Side-chain replacements in an antibody Fv modelled against a YgiT-type zinc finger protein

The starting design is an antibody Fv that sits against a helix and the loop leading into it on a bacterial YgiT-type zinc finger domain-containing protein. All structures and binding effects described here are computed, not measured. Residues are numbered sequentially along the heavy chain (HC), light chain (LC) and target.

Target: MKPTDPASCPLCGGRQESGTTTFTAELGFGVVVIRNVPARICQQCGEAWIDDAVAEALERRVNDARVQRQQVAVFAM

Starting design: VH: EVQLQESGAELMKPGASVKISCKATGYTETHFNMEWIKQRPGHSLEWIGEILTAFNEIYYNEKVKGKVTFTADASSNTAYMQLSSLTSEDSAVYYCARLERRHGYWGQGTTLTVSS VL: DIELTQSPATLSVTPGDSVSLSCRASQSISNNLHWYQQKSHESPRLLIKYADQLMSGIPSRFSGSGSGTDFTLSINSVETEDFGVYFCQQRSVSSGTFGGGTKLDIK

Structure prediction before any mutation:
Amino acid sequence: MKPTDPASCPLCGGRQESGTTTFTAELGFGVVVIRNVPARICQQCGEAWIDDAVAEALERRVNDARVQRQQVAVFAM
Amino acid sequence: EVQLQESGAELMKPGASVKISCKATGYTETHFNMEWIKQRPGHSLEWIGEILTAFNEIYYNEKVKGKVTFTADASSNTAYMQLSSLTSEDSAVYYCARLERRHGYWGQGTTLTVSS
Amino acid sequence: DIELTQSPATLSVTPGDSVSLSCRASQSISNNLHWYQQKSHESPRLLIKYADQLMSGIPSRFSGSGSGTDFTLSINSVETEDFGVYFCQQRSVSSGTFGGGTKLDIK
């Protein structure tokens, strides 16, 4: 569910709108890049905010790359 | 507080199809993810799969491919699992679950009985 | 396929005892091991993610350790509410495997 009224950015208090962001995780032996991650983007400071459900799904993809010892993994959503 | 409410117990004949629902309340997030887990009496838990609306992705355990179909209705925060061509092996309790970074939420379980 | 072997199958203890439950994977899964508790007639409850990350609301007497193939769930000073069955799980994006469970019974 998206907010139906302006949601305040936790950092600066600005309005947030739906958008996407790029997520990167460092594995030490490799890196994972996930593009087009759904996010709320603060229109004042530019910070991207991700639902917990999205964060959990990102963590699972990062963990699969870690188990497989991938040196570079790039996903797009 | 987040709660998951599953549809009620089902008594079905072999060969039929059934659709189990899992409605989420107390969510404020836009995206909807749901896992499904099976437990036959006296057996361990079995992961069936998950639907990930954030990524437009559905994953099924290979062992249930062709048996199970996941759908979701984001406007009602409801996930569905359809089981087809029912056999006695499908008799079990079915849980929906939302397993987040710091919290896990579970439905109360839907008991499916398939009797000949 | 990855197999998870839990031992012992049943563990009988007196409240106040400290216990360790074992889960062994058939191949290395790094830290990709999660622990669940299921009490009689209840839904499962996620206790620990990724070997050692305690979930919110789970008592601190629970802890997890291990990596690779050998994993342990520890309960310091078991309470009467802790009796039930404990499962370990390995989960990838496209698959998941649970162990057979360890039943924790009152002695």
């Amino acid at each position: 569910m998206k907010p139906t009224d302006p949601a305040s950015c936790p950092l600066c208090g600005g309005r947030q709108e739906s958008g996407t962001t790029t997520f990167t995780a460092e594995l030490g032996f490799g890196v994972v890049v996930i593009r087009n991650v759904p996010a709320r983007i603060c229109q004042q400071c530019g910070e991207a905010w991700i639902d917990d459900a999205v964060a959990e799904a990102l963590e699972r993809r990062v963990n699969d790359a870690r188990v497989q010892r991938q040196q570079v993994a790039v996903f797009a959503m | 507080e987040v709660q998951l409410q599953e549809s009620g117990a089902e008594l079905m004949k072999p060969g039929a199809s059934v659709k189990i629902s899992c409605k989420a309340t107390g969510y404020t997030e836009t995206h909807f993810n749901m896992e499904w887990i099976k437990q036959r009496p006296g057996h361990s838990l079995e992961w069936i799969g998950e639907i990930l609306t954030a990524f437009n992705e559905i994953y099924y355990n290979e062992k249930v491919k062709g048996k199970v179909t996941f759908t979701a209705d984001a406007s009602s925060n409801t996930a569905y699992m359809q089981l087809s061509s029912l056999t006695s092996e499908d008799s079990a309790v079915y849980y929906c679950a939302r397993l987040e970074r710091r919290h896990g939420y579970w439905g109360q379980g839907t008991t499916l009985t398939v009797s000949s | 396929d990855i197999e998870l072997t839990q031992s012992p199958a049943t563990l009988s203890v007196t409240p106040g005892d400290s216990v360790s439950l074992s889960c062994r994977a058939s191949q290395s899964i790094s830290n990709n091991l999660h622990w669940y508790q299921q009490k009689s007639h209840e839904s499962p409850r996620l206790l620990i993610k990724y070997a050692d990350q305690l979930m919110s609301g789970i008592p601190s007497r629970f802890s997890g350790s291990g990596s690779g193939t050998d994993f342990t769930l520890s309960i310091n000073s078991v309470e009467t509410e802790d009796f039930g069955v404990y499962f370990c799980q390995q989960r990838s994006v496209s698959s998941g495997t649970f162990g057979g469970g360890t039943k924790l019974d009152i002695k």

HC E29, T30 and H31 meet the acidic target pair D51 and D52, and HC N33 hydrogen-bonds to the backbone of target A53. HC F55 rests on target A57 and M77, and HC R101 on target A55 and E56. Salt bridges join HC E35 and E50 to target R60, HC E57 to target R61, and LC K49 to target E56. LC V93 lies against target R60, R61 and D64.

HC E29V, T30H and F55I together reduce predicted binding. The original residues hydrogen-bond to target D51 and D52 and cover target A57 and M77 with an aromatic ring. The variant cannot be placed reliably on the target, so the responsible replacement is unknown.

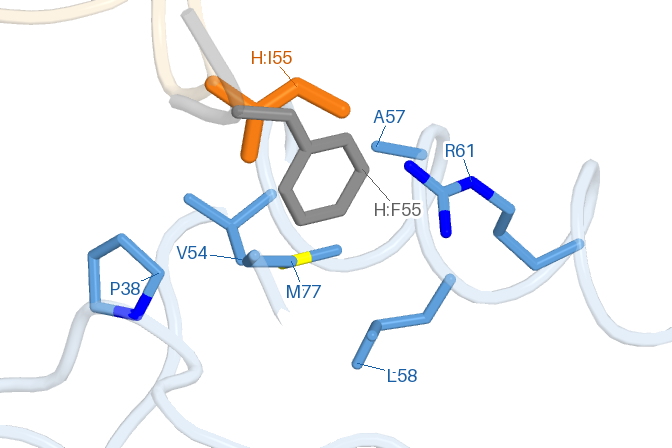
HC F55I is shown near target A57 and M77, with the old side chain gray, the new one orange and target residues blue. In every panel, a dashed line is a polar contact in that particular model; the text counts only contacts that most of the models share.

Combining HC N33Y and F55G with LC V93L is predicted to destabilize the complex. Glycine removes the ring beside target A57, and tyrosine may be too bulky where asparagine meets target A53. No dependable model of the variant is available to support either explanation.

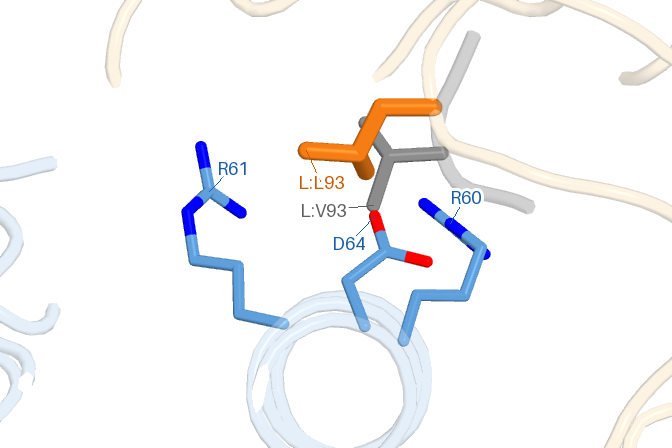
LC V93L is shown with target R60, R61 and D64.

LC N32Q leaves predicted binding essentially unchanged. The asparagine only grazes target N63 and V67, whereas the longer glutamine hydrogen-bonds to target D64 and rests on V67. Lost packing between HC N33 and target A53 may offset these gains.

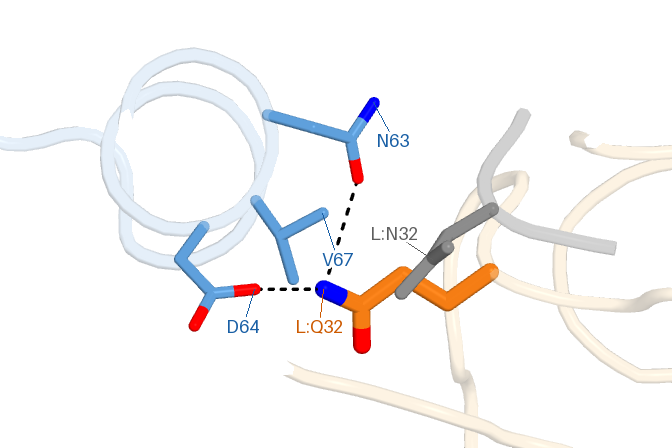
LC N32Q is shown with target N63, D64 and V67.

With HC Y27R and E29S and LC R91M, predicted binding is about the same. Serine removes a negative charge near target D51 and D52, methionine removes a positive one near target R60, and the new arginine scarcely reaches D52. Less repulsion and wider HC F55 packing may balance the hydrogen bonds lost at D51 and D52.

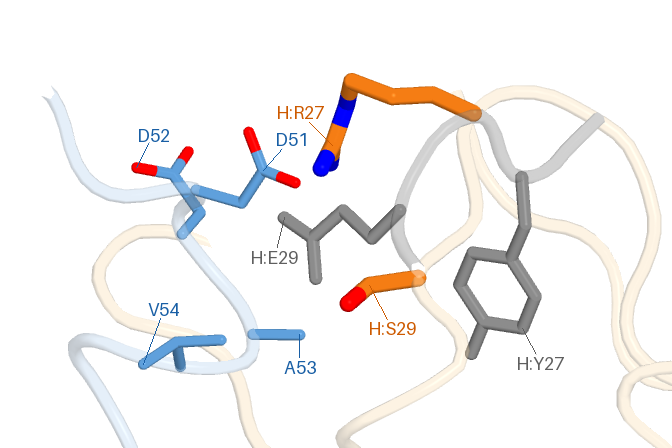
HC E29S and Y27R are shown near target D51 and D52, with the old binder laid onto the new pose.

HC E29V, T30I and R101H are predicted to destabilize the complex greatly. Two hydrophobic side chains replace polar ones beside target D51, and the arginine lying along target A55 and E56 is lost. These changes may suit the acidic surface poorly, but the variant's placement is too uncertain to tell.

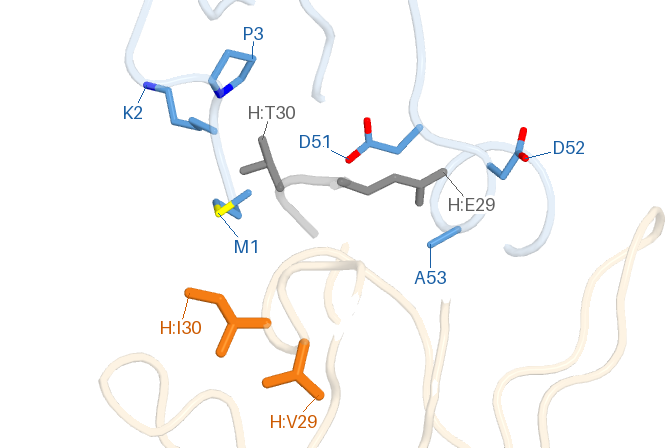
HC E29V and T30I are shown near target D51 and D52, with the variant laid onto the earlier design's pose.

HC T28V, E29P and L99I make no appreciable difference to predicted binding. HC position 28 stays off the target, and position 99 still only skims target E56. Proline removes both the charge conflict at target D51 and D52 and the hydrogen bond to D52, a possibly even trade. Neighbouring backbone bonds to D51 also disappear, while LC Y50 gains a hydrogen bond to target E56.

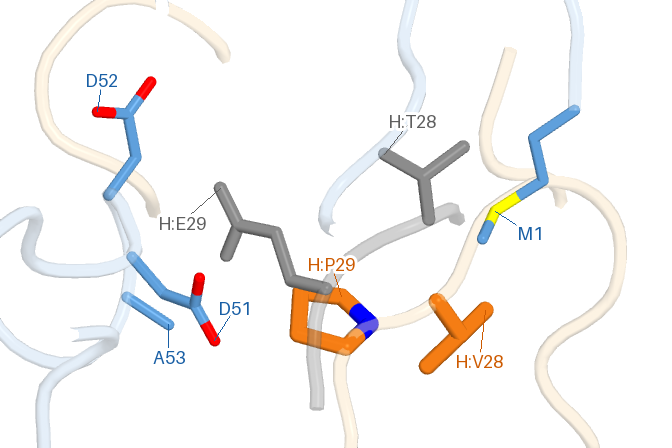
HC E29P and T28V are shown with target D51, D52 and A53.

Predicted binding is reduced by LC I29F and S30N. Both original residues sit at the rim of the interface, lightly touching target V67. Larger side chains might disturb their loop, CDR-L1, although no reliable structure shows this. The starting design remains the best design so far.

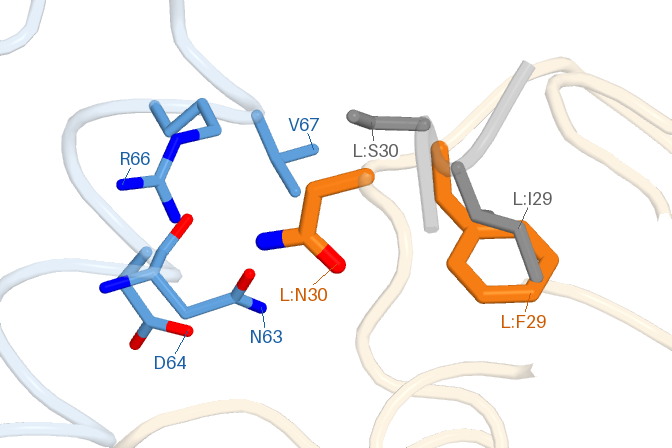
LC S30N and I29F are shown near target R66 and V67, with the variant laid onto the earlier design's pose.

HC T30E with E100G is predicted to stabilize the complex, and both replacements are carried forward. HC position 30 keeps its backbone hydrogen bond to target D51, while glycine removes a CDR-H3 carboxylate from beside target D52. LC R91 gains a salt bridge to target E56, and HC E35 loses its bridge to target R60. Relief of repulsion at D52 is a plausible cause, though neither replacement is tested alone.

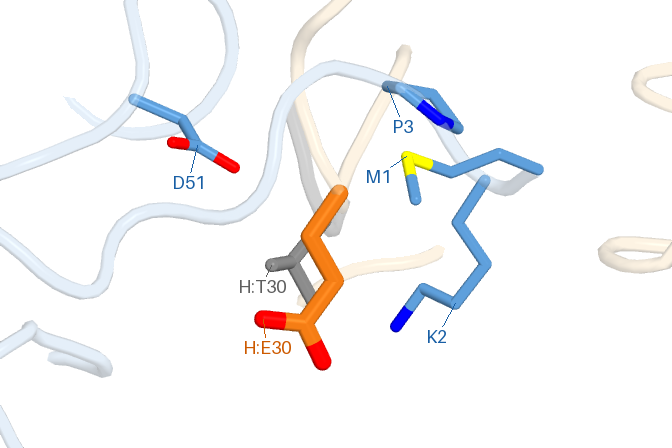
HC T30E is shown with target K2, P3 and D51.

Adding HC F55Y and LC N31S leaves predicted binding level with the best design so far. Tyrosine keeps the ring's contacts with target P38, A57 and M77, though not V54, and serine gives up only a marginal contact with target N63. Some salt bridges elsewhere disappear without an evident net cost. Neither replacement is kept.

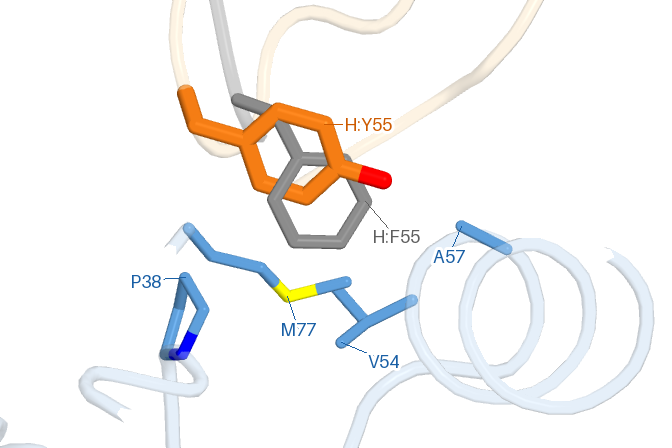
HC F55Y is shown with target P38, V54, A57 and M77.

HC Y27F, E30M and Y59N reduce predicted binding. The backbone hydrogen bond from HC position 30 to target D51 is lost, as are the tyrosines' faint contacts with target A53 and R61. LC V93 also stops packing against target R60 and R61, which suggests a broader loosening.

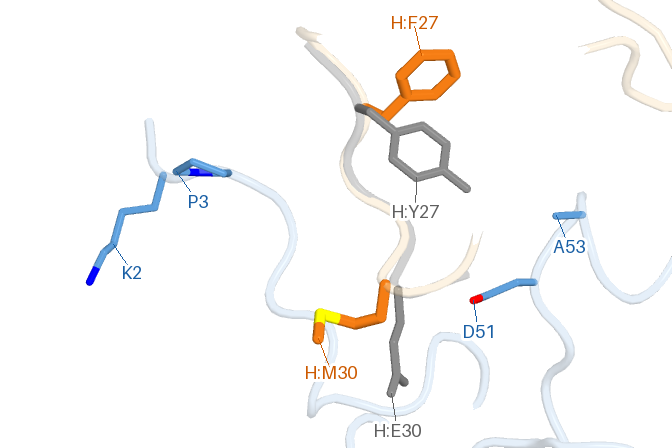
HC E30M and Y27F are shown with target K2, D51 and A53.

LC V93I alone improves predicted binding and joins the best design so far. This CDR-L3 residue retains its backbone hydrogen bond to target D64 and its packing against target R60 and R61, while trading packing on D64 for target A57. The extra carbon probably fits better against the alanine and the nonpolar stems of the arginines.

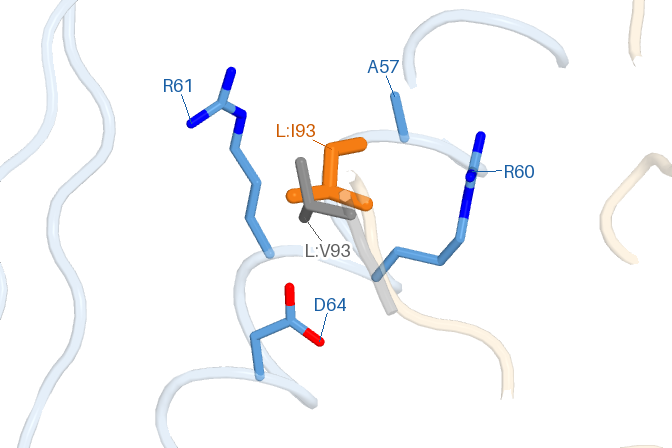
LC V93I is shown with target A57, R60, R61 and D64.

The framework replacement LC K49Y is predicted to destabilize the complex. Lysine forms salt bridges with target E56 and E59, whereas tyrosine makes no lasting contact. Removing a positive charge from this acidic side of the helix is the likely cost.

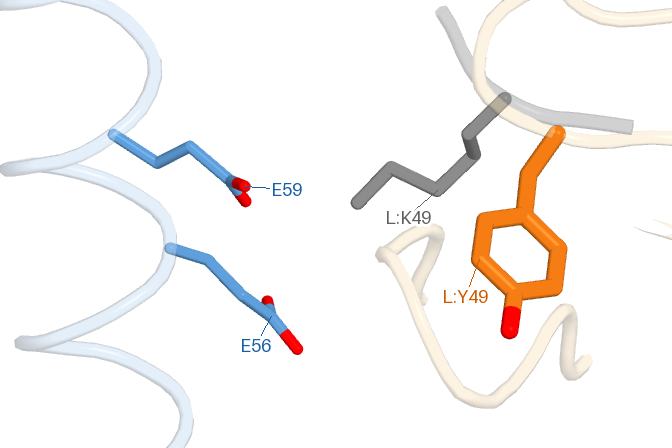
LC K49Y is shown with target E56 and E59.

With HC F55W and R101I, predicted binding is reduced. Tryptophan reaches target I34, L58 and R61 but leaves target P38 and V54. Isoleucine still lies on target A55 and E56, yet the positive charge and the backbone hydrogen bond to target D52 are gone. Either replacement could be responsible.

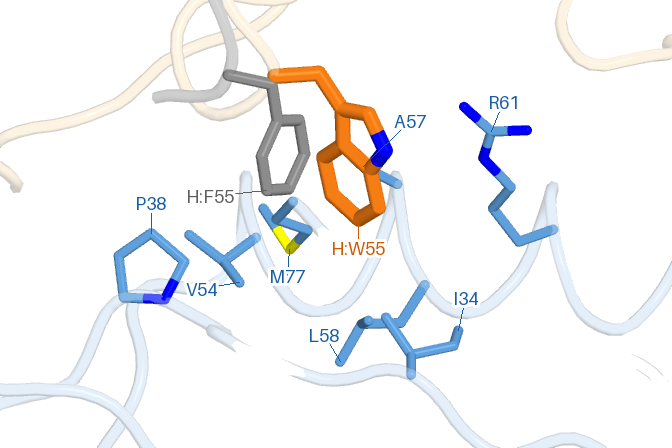
HC F55W is shown with target I34, P38, V54, A57, L58, R61 and M77.

HC E29K with LC I93K sharply reduces predicted binding. Lysine might seem a better partner than glutamate for target D51, but the LC replacement puts a positive charge where isoleucine lies against target R60 and R61. Repulsion there is only a possibility, since no trustworthy bound structure emerges.

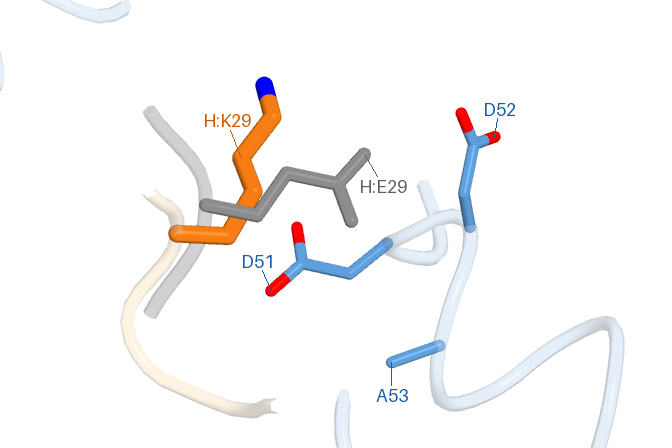
HC E29K is shown with target D51, D52 and A53.

HC A54G and R102K with LC N31K are predicted to stabilize the complex, and all three are kept. Glycine, like alanine, only brushes target P38 and V54, and neither lysine holds a target contact, so direct contacts do not explain the gain. A small adjustment in fit may contribute: HC F55 now reaches target L58 and HC H31 rests on target D51, although LC K49 loses its bridge to target E59.

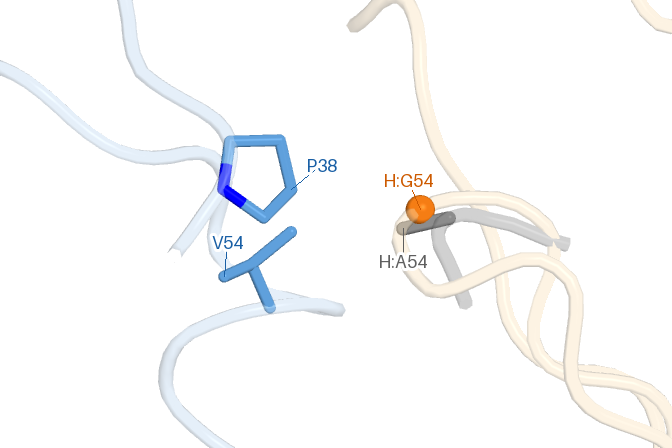
HC A54G is shown with target P38 and V54.

Predicted binding is effectively unchanged by HC H31Y and LC S30D, which are not retained. Tyrosine preserves the backbone bond to target D51 and the contact with target V54, exchanging packing on D51 for target P38. Aspartate sits more closely against target R66 than serine does, with no evident net benefit.

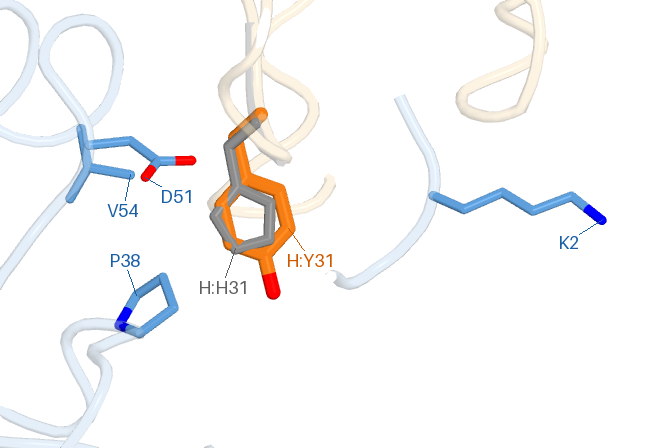
HC H31Y is shown with target P38, D51 and V54.

HC E30T and N33A with LC R91L are predicted to destabilize the complex severely. Threonine keeps the backbone bond to target D51, but alanine loses the hydrogen bond to target A53. Leucine stays against target R60 and cannot form the salt bridge to target E56. These polar losses may add together.

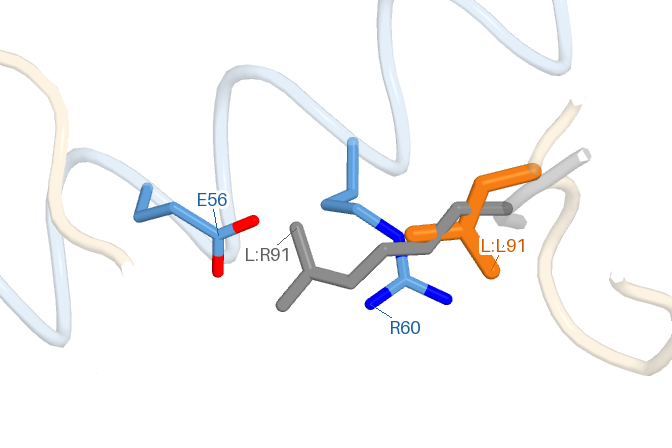
LC R91L is shown with target E56 and R60.

HC N33A by itself reduces predicted binding. Without the amide, the bond to the target A53 backbone disappears, and HC F55 no longer rests on target A57 and L58. New salt bridges from HC R98 and R101 evidently do not compensate. The drop is smaller than in the preceding variant, which suggests that HC E30T, LC R91L or both add a cost there.

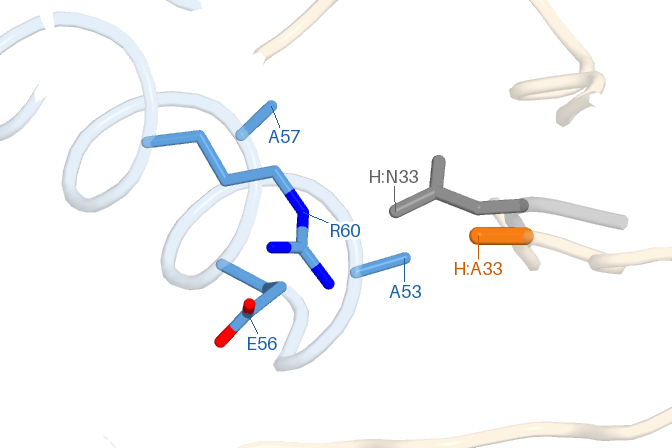
HC N33A is shown with target A53, E56, A57 and R60.

The best design overall carries HC T30E, A54G, E100G and R102K with LC N31K and V93I, and its predicted binding is greatly improved over the start.

Final design: VH: EVQLQESGAELMKPGASVKISCKATGYTEEHFNMEWIKQRPGHSLEWIGEILTGFNEIYYNEKVKGKVTFTADASSNTAYMQLSSLTSEDSAVYYCARLGRKHGYWGQGTTLTVSS VL: DIELTQSPATLSVTPGDSVSLSCRASQSISKNLHWYQQKSHESPRLLIKYADQLMSGIPSRFSGSGSGTDFTLSINSVETEDFGVYFCQQRSISSGTFGGGTKLDIK

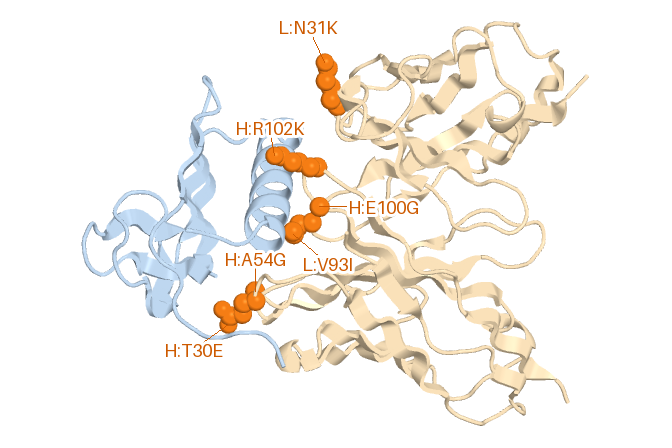
The final complex is shown with the target pale blue, the binder pale orange and side chains that differ from the start as orange spheres.

Against this target, the predictions favor isoleucine at LC 93 to cover target A57, R60 and R61, and asparagine at HC 33 to hydrogen-bond to the target A53 backbone. They also prefer lysine to tyrosine at LC 49, near target E56 and E59. Single replacements support each of these preferences.

Less directly, the predictions favor phenylalanine or tyrosine at HC 55, over target P38, A57 and M77, and a small neutral residue at HC 100 beside target D52. The modelled interface also uses backbone bonds from HC 30 and 31 to target D51, arginines at HC 101 and LC 91 near target E56, and glutamates at HC 50 and 57 opposite target R60 and R61. HC 29, HC 31 and LC 91 accept some alternatives. Hydrophobic replacements at HC 30, loss of HC R101 and lysine at LC 93 appear only in combinations with reduced predicted binding, so they are best avoided, although their individual costs are unknown.